The starting design is a 123-residue nanobody (VHH) modelled against a glutaredoxin domain-containing protein from Bacillus. Its CDR2 and nearby framework lie on the target's helices, while CDR3 reaches along the neighbouring loops. Structures and outcomes here are all computed, so everything said about binding is a prediction rather than a measurement.

Target: MKKIITVYGSDNCQFCIMLKIWLEKNGIKYAMKDVNQNDVKIEFQTYNAQGIPLIIIKDLETRTEQKIVGFNEERLKNAIIK

Starting design: QVQLQESGGGLVQPGGSLRLSCAASGFTFSDSMMNWVRQAPGEGREWVSSIGQSGDYVYYADSVKGRFTIARDNVKNTLYLLMDSLKSDDTAVYYCARTGDDFYESSSGYDSWGQGTQVTVSS

Here is the predicted structure of the unmutated complex.
């Protein structure tokens, strides 16, 4: 089963850096969107998130979407790896 | 009450090494992600390195990657930072910090801090 993972963040955000390291160490494919670009910033704002990183997890089998704000190893593990 | 006490700072020459320690008490150390954060005079805080609860995941800022090593001993409740190939830009007060809940850029993610230990790199 496939999940599509999109990350809204920036290269100078420590929690975004930690998230990228964690995703890569766990072999998780993701798309990075840079919120410093105008079109991405507009897209990001539609989620009304408290900050970055914002992780959008789309489950293609269940047709559901989960939103995670920030970097929390346990929440990410439960949402992505289970 | 949560206590974090840094030690091991000092004056070193460029290219030198130091090992920082942070003694933790007042909480279950192995349940917390731990961090090193530094602050140079007149500058804001700069994240240096983080380590997950078990030590399986380690994270480094680009400025220190390959030179610094973070480690933890969950038996002794101690966080470490081994600093090699030190440069003048590494001069700062180094703080041990405990991670709170979810971290995102528009909020503080650290809920406890130590008093800091000074590292000075000077020829």

Numbering runs sequentially along each chain and follows no antibody scheme. Binder M33, W47, S50 and Y59 gather around target M18, and binder F103 and E105 pair their backbones with target F71 and I52, respectively. Each variant edits the best binder so far, called the incumbent, and is compared with it. Edits carry forward only when the variant comes out ahead.

## Variant 1: Y59→R and S106→D

Binder Y59 rests against target M18, I21, W22 and F71 and hydrogen-bonds to target E73, while binder S106 bonds to the backbone of target Q50. What happens when both become charged?

Prediction: The variant comes out behind, with no reliable pose. Arginine might pair with target E73, but it is probably a poor substitute for a ring among hydrophobic neighbours. The aspartate may also contribute.

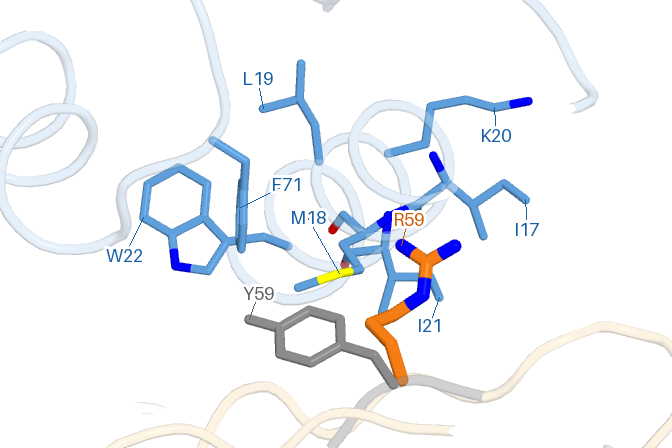
Y59→R laid onto the incumbent's pose near target M18, I21, W22 and F71, with the old side chain gray, the new one orange and target residues blue. Each close-up shows one of several predicted models, with close polar atoms joined by dashes; some don't hold up in repeat predictions, and the text doesn't count them.

## Variant 2: Y59→F and Y110→N

Phenylalanine keeps the ring of binder Y59 without its hydroxyl, and asparagine shortens binder Y110. The tyrosines hydrogen-bond to target E73 and Q14, respectively. How do their replacements compare?

Prediction: They come out behind, and the binder cannot be placed with confidence. One or both hydroxyls may matter, though a paired change cannot say which.

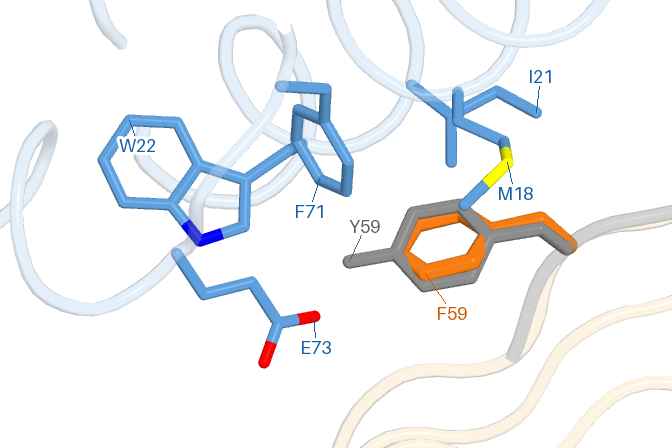
Y59→F laid onto the incumbent's pose among target M18, I21, W22, F71 and E73.

## Variant 3: Y57→P

Binder Y57 lies along target W22, K25 and N26, hydrogen-bonding to the last. What does proline do here?

Prediction: Proline puts the design behind and leaves its pose uncertain. It offers less surface to the helix and restricts the CDR2 backbone, and either could be the cause.

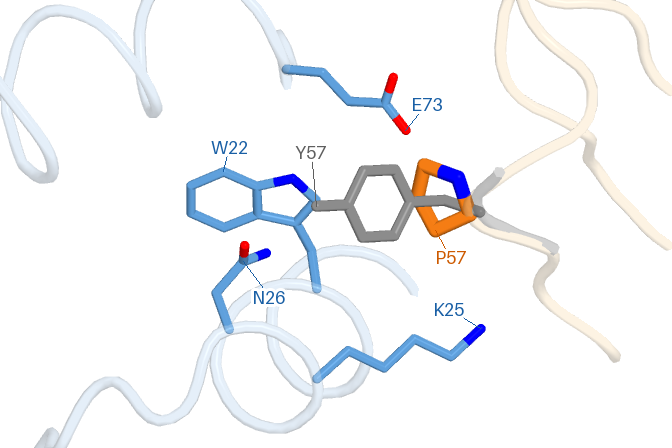
Y57→P laid onto the incumbent's pose beside target W22, K25 and N26.

## Variant 4: S106→I and Y110→L

Binder S106 and Y110 make hydrogen bonds to the target's Q50 backbone and Q14, respectively. What if both turn aliphatic?

Prediction: This pair comes out behind, without a dependable model of the complex. Neither new side chain can hydrogen-bond, which may leave polar target groups poorly matched.

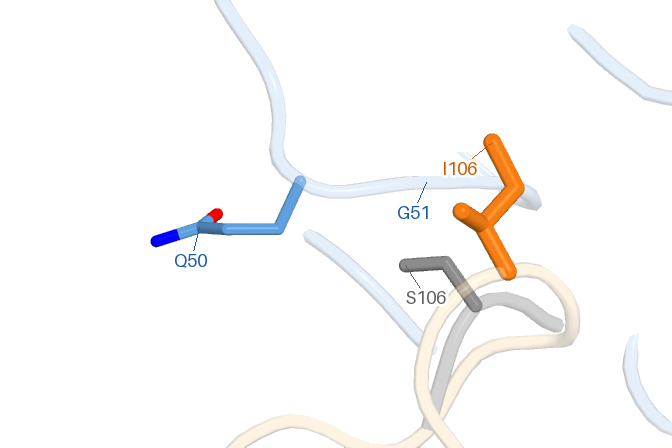
S106→I next to target Q50 and G51.

## Variant 5: Y57→R

Arginine replaces the binder ring that covers target W22, K25 and N26. How does a long, positive side chain fare?

Prediction: It falls behind the incumbent, and no convincing pose emerges. Repulsion from target K25 is a plausible reason, along with the loss of a firm nonpolar surface.

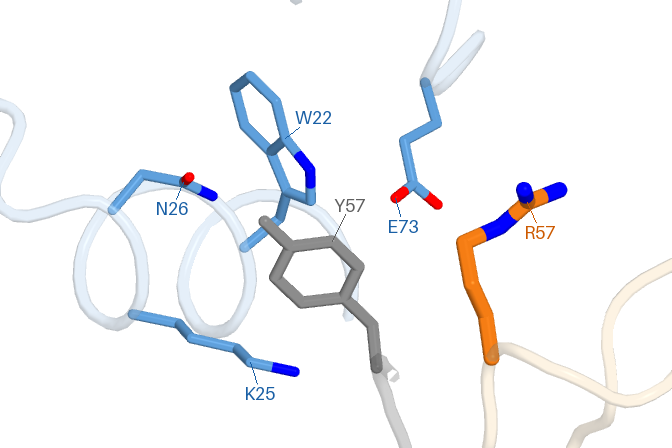
Y57→R with target W22, K25, N26 and E73.

## Variant 6: E105→F

Binder E105 touches target C13 and I52 and pairs its backbone with the latter. What follows from exchanging the acid for a ring?

Prediction: The design comes out behind, its placement unresolved. Backbone bonding needs no particular side chain, but a bulky ring may alter how CDR3 sits.

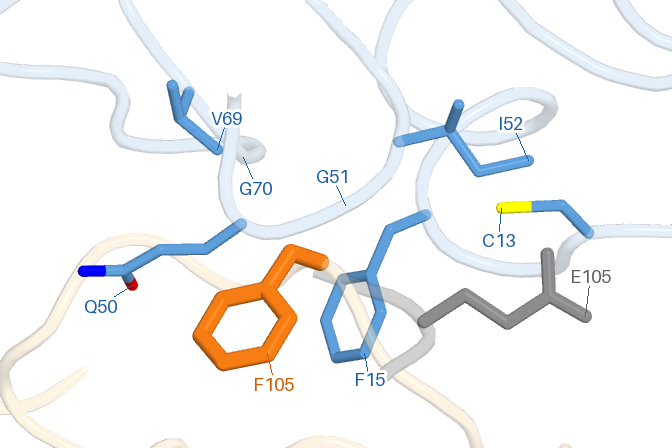
E105→F near target C13, F15, Q50 and I52.

## Variant 7: Y57→I and E105→F

The same edit beside target C13 and I52 now accompanies isoleucine in place of binder Y57, which contacts target W22, K25 and N26. What do they do together?

Prediction: The variant comes out about level, so the incumbent stays. Binder I57 still meets target W22 and K25, and binder F105 lies against target Q50, G51 and V69. Binder V58 and F103 lose their backbone hydrogen bonds to target K25 and F71. Tyrosine at 57 thus seems replaceable in this setting, but the contacts do not explain why the pair fares better than E105→F alone.

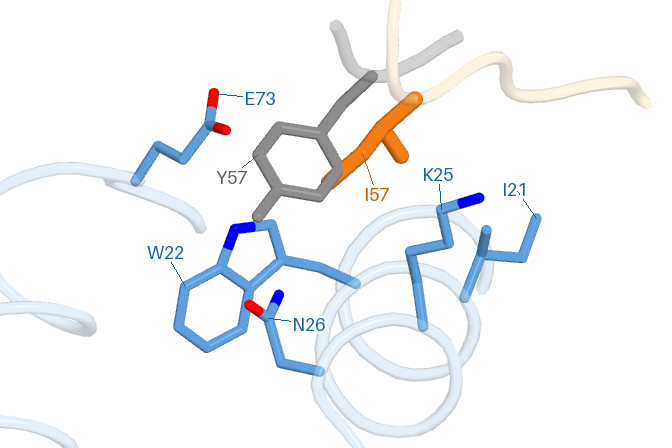
Y57→I beside target I21, W22, K25 and N26.

## Variant 8: F103→G and G109→A

Binder F103 leans on target F15 and pairs its backbone with target F71, whereas binder G109 has no consistent contact. What comes of removing a ring at one site and adding a methyl group at the other?

Prediction: The variant comes out far ahead and becomes the incumbent. Binder G103 keeps the backbone bond, and binder A109 and T99 now meet target F15. Binder N35 and S50 gain hydrogen bonds to target Q14, while binder S106 loses its bond to target Q50. Removing the ring may let CDR3 settle around target F15, although neither edit can be credited separately.

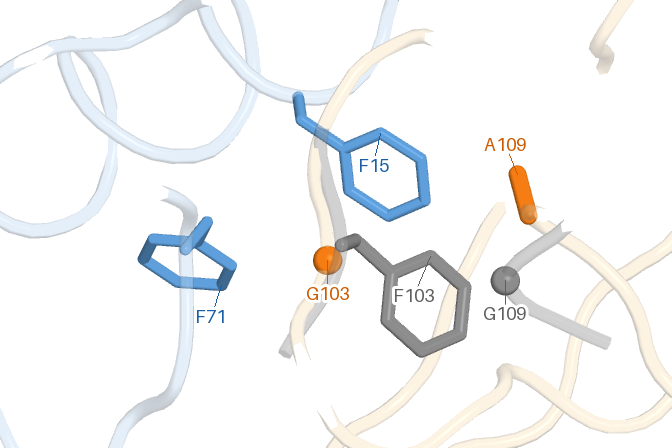
F103→G and G109→A with target F15 and F71.

## Variant 9: Y59→W

Binder Y59 now sits among target M18, I21 and F71, still bonded to target E73. How does a larger aromatic compare?

Prediction: Tryptophan lands far behind, with no trustworthy pose. The site probably fits tyrosine closely, and an indole both adds bulk and moves the hydrogen-bond donor.

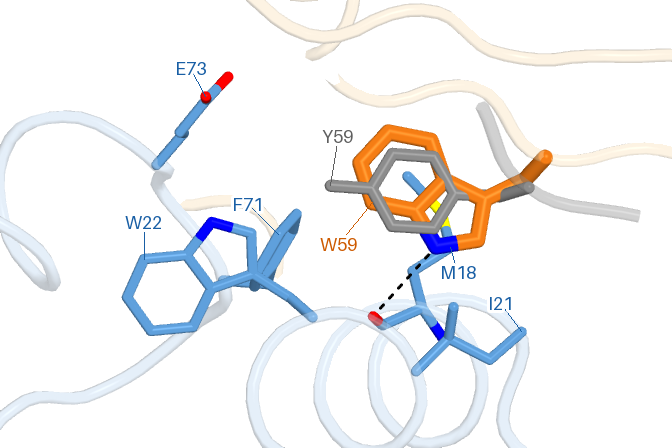
Y59→W among target M18, I21, W22, F71 and E73.

## Variant 10: Q53→S and G103→Y

Binder Q53 only grazes target E73, and binder G103 holds target F71 through the backbone. What if the first shrinks and the second gains a ring?

Prediction: The result comes out behind. Binder S53 has no lasting contact, while binder Y103 keeps the backbone bond and adds packing against target F71. However, hydrogen bonds vanish from binder N35 and S50 to target Q14, and from the binder D102 backbone to target R75. Bulk at 103 may hinder the loop's fit despite adding local contact.

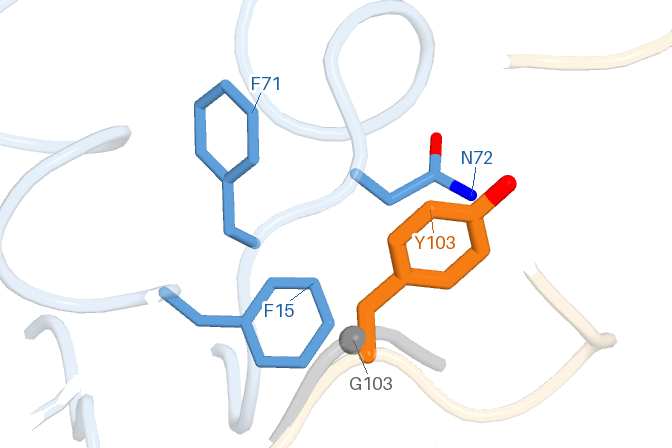
G103→Y near target F15, F71 and N72.

## Variant 11: Q53→S and T99→L

Serine again replaces binder Q53 at the fringe of target E73, and leucine replaces binder T99, which touches target F15. Where does this pairing land?

Prediction: It comes out ahead, and both edits enter the incumbent. Binder L99 rests on target F15, and binder S53 skims target E73. Binder D102 gains a hydrogen bond to target N72, and binder E105 gains packing with target I52. Leucine plausibly suits a phenyl ring better than polar threonine does, though its effect is not isolated. The hydrogen bonds lost in variant 10 disappear here too, so they seem dispensable.

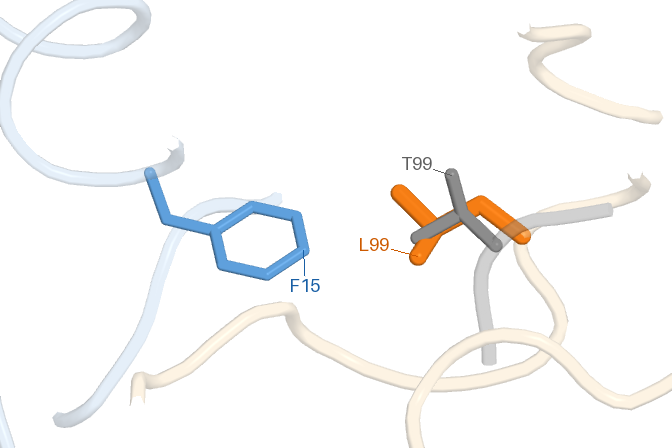
T99→L beside target F15.

## Variant 12: Y57→Q and Y104→M

Binder Y57 spans target W22, K25, N26 and E73, and binder Y104 covers target Q50, G51, V69 and G70. They also hydrogen-bond to target N26 and Q50, respectively. What happens with flexible chains in their place?

Prediction: The variant comes out far behind. Binder Q57 retains only target W22, and binder M104 only target Q50 and V69, although the binder D101 backbone gains a bond to target N72. Lost coverage is the likely cost, since flat rings can lie closely against the backbone that glycines leave exposed.

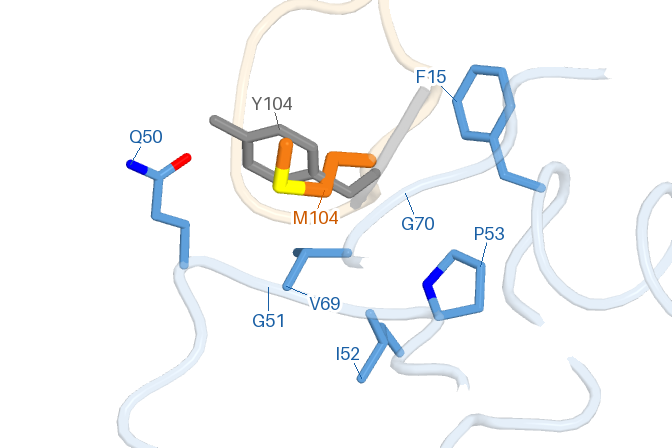
Y104→M with target Q50, G51, V69 and G70.

## Variant 13: Y57→K and G103→V

Lysine replaces binder Y57 beside target W22 and K25, and valine replaces binder G103, the backbone partner of target F71. How does the design respond?

Prediction: It drops far behind and lacks a credible pose. Lysine may repel target K25, as proposed for arginine, and branched valine may crowd or strain CDR3.

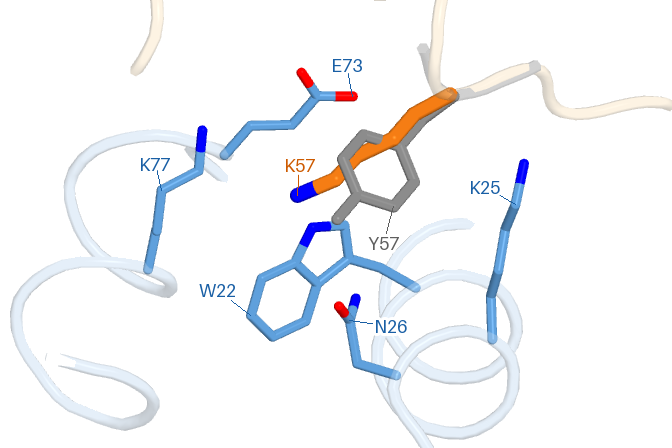
Y57→K laid onto the incumbent's pose near target W22, K25, N26 and E73.

## Variant 14: G52→Y and V58→L

Binder G52 and V58 make only glancing contact with target E73 and I21, respectively. What does enlarging both achieve?

Prediction: The pair comes out far behind, with the binder's position in doubt. Light contact need not mean spare room, and tyrosine may not fit where glycine sits. The leucine's role is unknown.

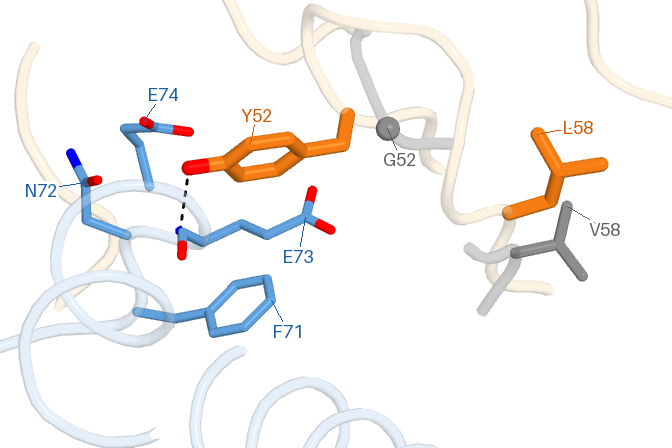
G52→Y and V58→L with target F71, N72, E73 and E74.

## Variant 15: Y59→T and S106→N

In this incumbent, binder Y59 contacts target M18, I21, W22, F71 and E73, and binder S106 again bonds to the target Q50 backbone. How do other hydrogen-bonding side chains compare?

Prediction: They come out far behind, yielding no reliable arrangement. Threonine has a hydroxyl but is probably too short to fill the hydrophobic site or reach target E73. Asparagine may add to the cost.

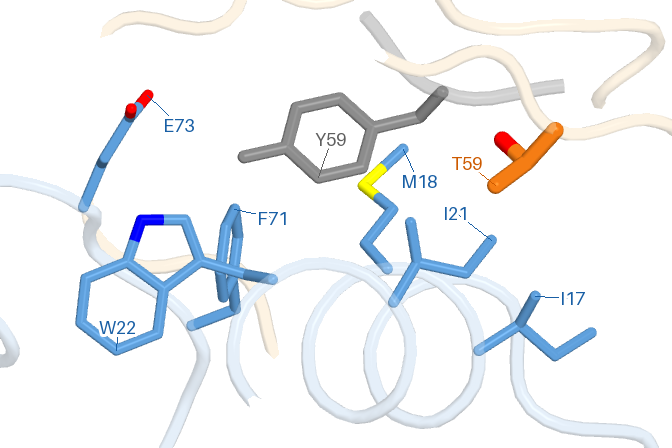
Y59→T among target M18, I21, W22, F71 and E73.

## Variant 16: S53→K and Y110→V

Binder S53 brushes target E73, and binder Y110 hydrogen-bonds to target Q14. What do lysine and valine make of these sites?

Prediction: The design ends up far behind. Neither new residue holds a contact, and the links from binder D102 to target N72 and binder E105 to target I52 lose a hydrogen bond and packing, respectively. Binder N35 and S50 regain bonds to target Q14, apparently without compensating. Losing binder Y110 is a plausible cause, consistent with variants 2 and 4, but each includes another edit.

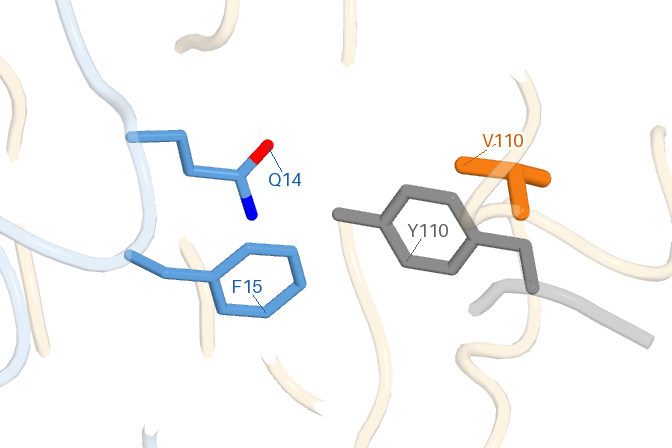
Y110→V near target Q14 and F15.

## Variant 17: S53→R and E105→R

Binder S53 lies at the edge of target E73, while binder E105 touches target C13 and I52, pairing backbones with the latter. What if both become arginine?

Prediction: The variant comes out behind, despite a salt bridge from binder R53 to target E74. Binder R105 meets target Q50 instead. Binder Y104 leaves target Q50 and G51 for target F15 and F71, taking over the backbone bond from binder G103. This apparent slip of CDR3 may cost more than the salt bridge supplies.

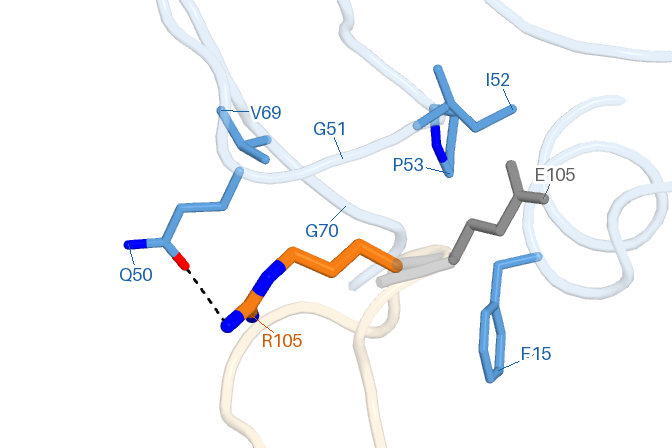
E105→R, with the old binder laid onto the new pose, near target Q50, G51 and I52.

## Variant 18: N35→S

Binder N35, in CDR1, has only marginal contact with target Q14. What does a shorter polar side chain change?

Prediction: Serine comes out ahead and is kept, though it too scarcely reaches target Q14. The backbones of binder D101 and D102 gain hydrogen bonds to target R75. Meanwhile binder D102 loses its salt bridge to that arginine and its bond to target N72, and binder M33 leaves target M18. The benefit may be an indirect adjustment of CDR3, since local contacts do not explain it.

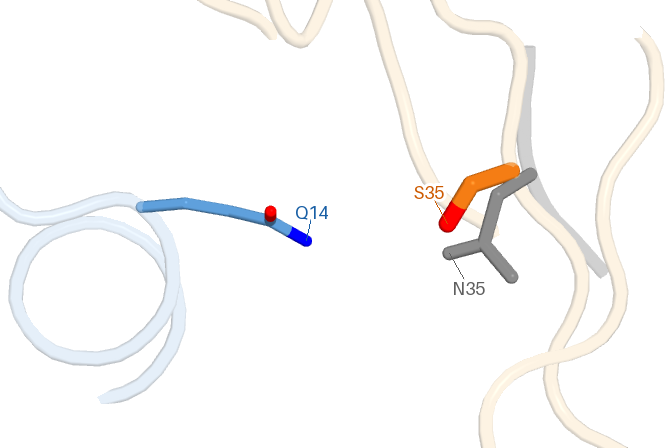
N35→S beside target Q14.

## What does this target want from a binder?

The best design carries N35→S, Q53→S, T99→L, F103→G and G109→A. It comes out far ahead of the start in the prediction, with a confidently modelled interface.

Final design: QVQLQESGGGLVQPGGSLRLSCAASGFTFSDSMMSWVRQAPGEGREWVSSIGSSGDYVYYADSVKGRFTIARDNVKNTLYLLMDSLKSDDTAVYYCARLGDDGYESSSAYDSWGQGTQVTVSS

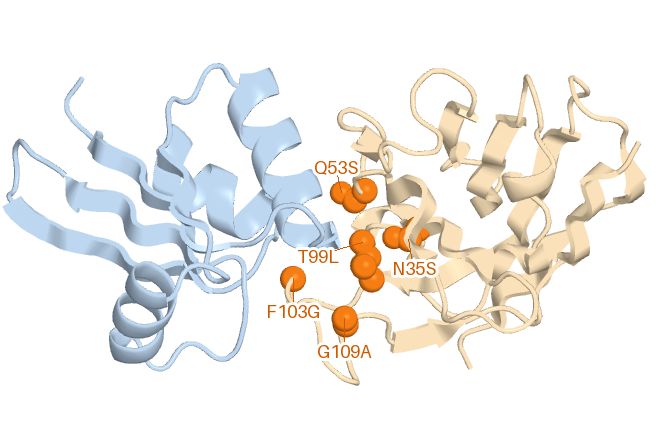
The whole final complex, with the target pale blue, the binder pale orange and side chains that differ from the start as orange spheres.

Along the helices, the predictions favor broad nonpolar surfaces with well-placed hydroxyls. Binder W47 covers target Q14, I17 and M18, and binder Y59 fits among target M18, I21 and F71 while bonding to target E73. Binder Y57 covers target W22, K25 and N26, although isoleucine draws level there in one combination.

In CDR3, they favor glycine at binder position 103, paired with the target F71 backbone, and aliphatic binder L99 and A109 against target F15. Binder Y104 lies over target G51 and G70, binder Y110 bonds to target Q14, and the backbone of binder D101 and D102 engages target R75. Small serines suit binder positions 35 and 53. Many of these preferences rest on paired edits and are best read as a set.

The predictions argue against replacing binder Y59, putting proline or positive charge at 57, adding bulk at 52 or 103, and giving up the tyrosines at 104 and 110. They also favor caution with phenylalanine or arginine at 105, where a new contact may come at the expense of CDR3's backbone pairing.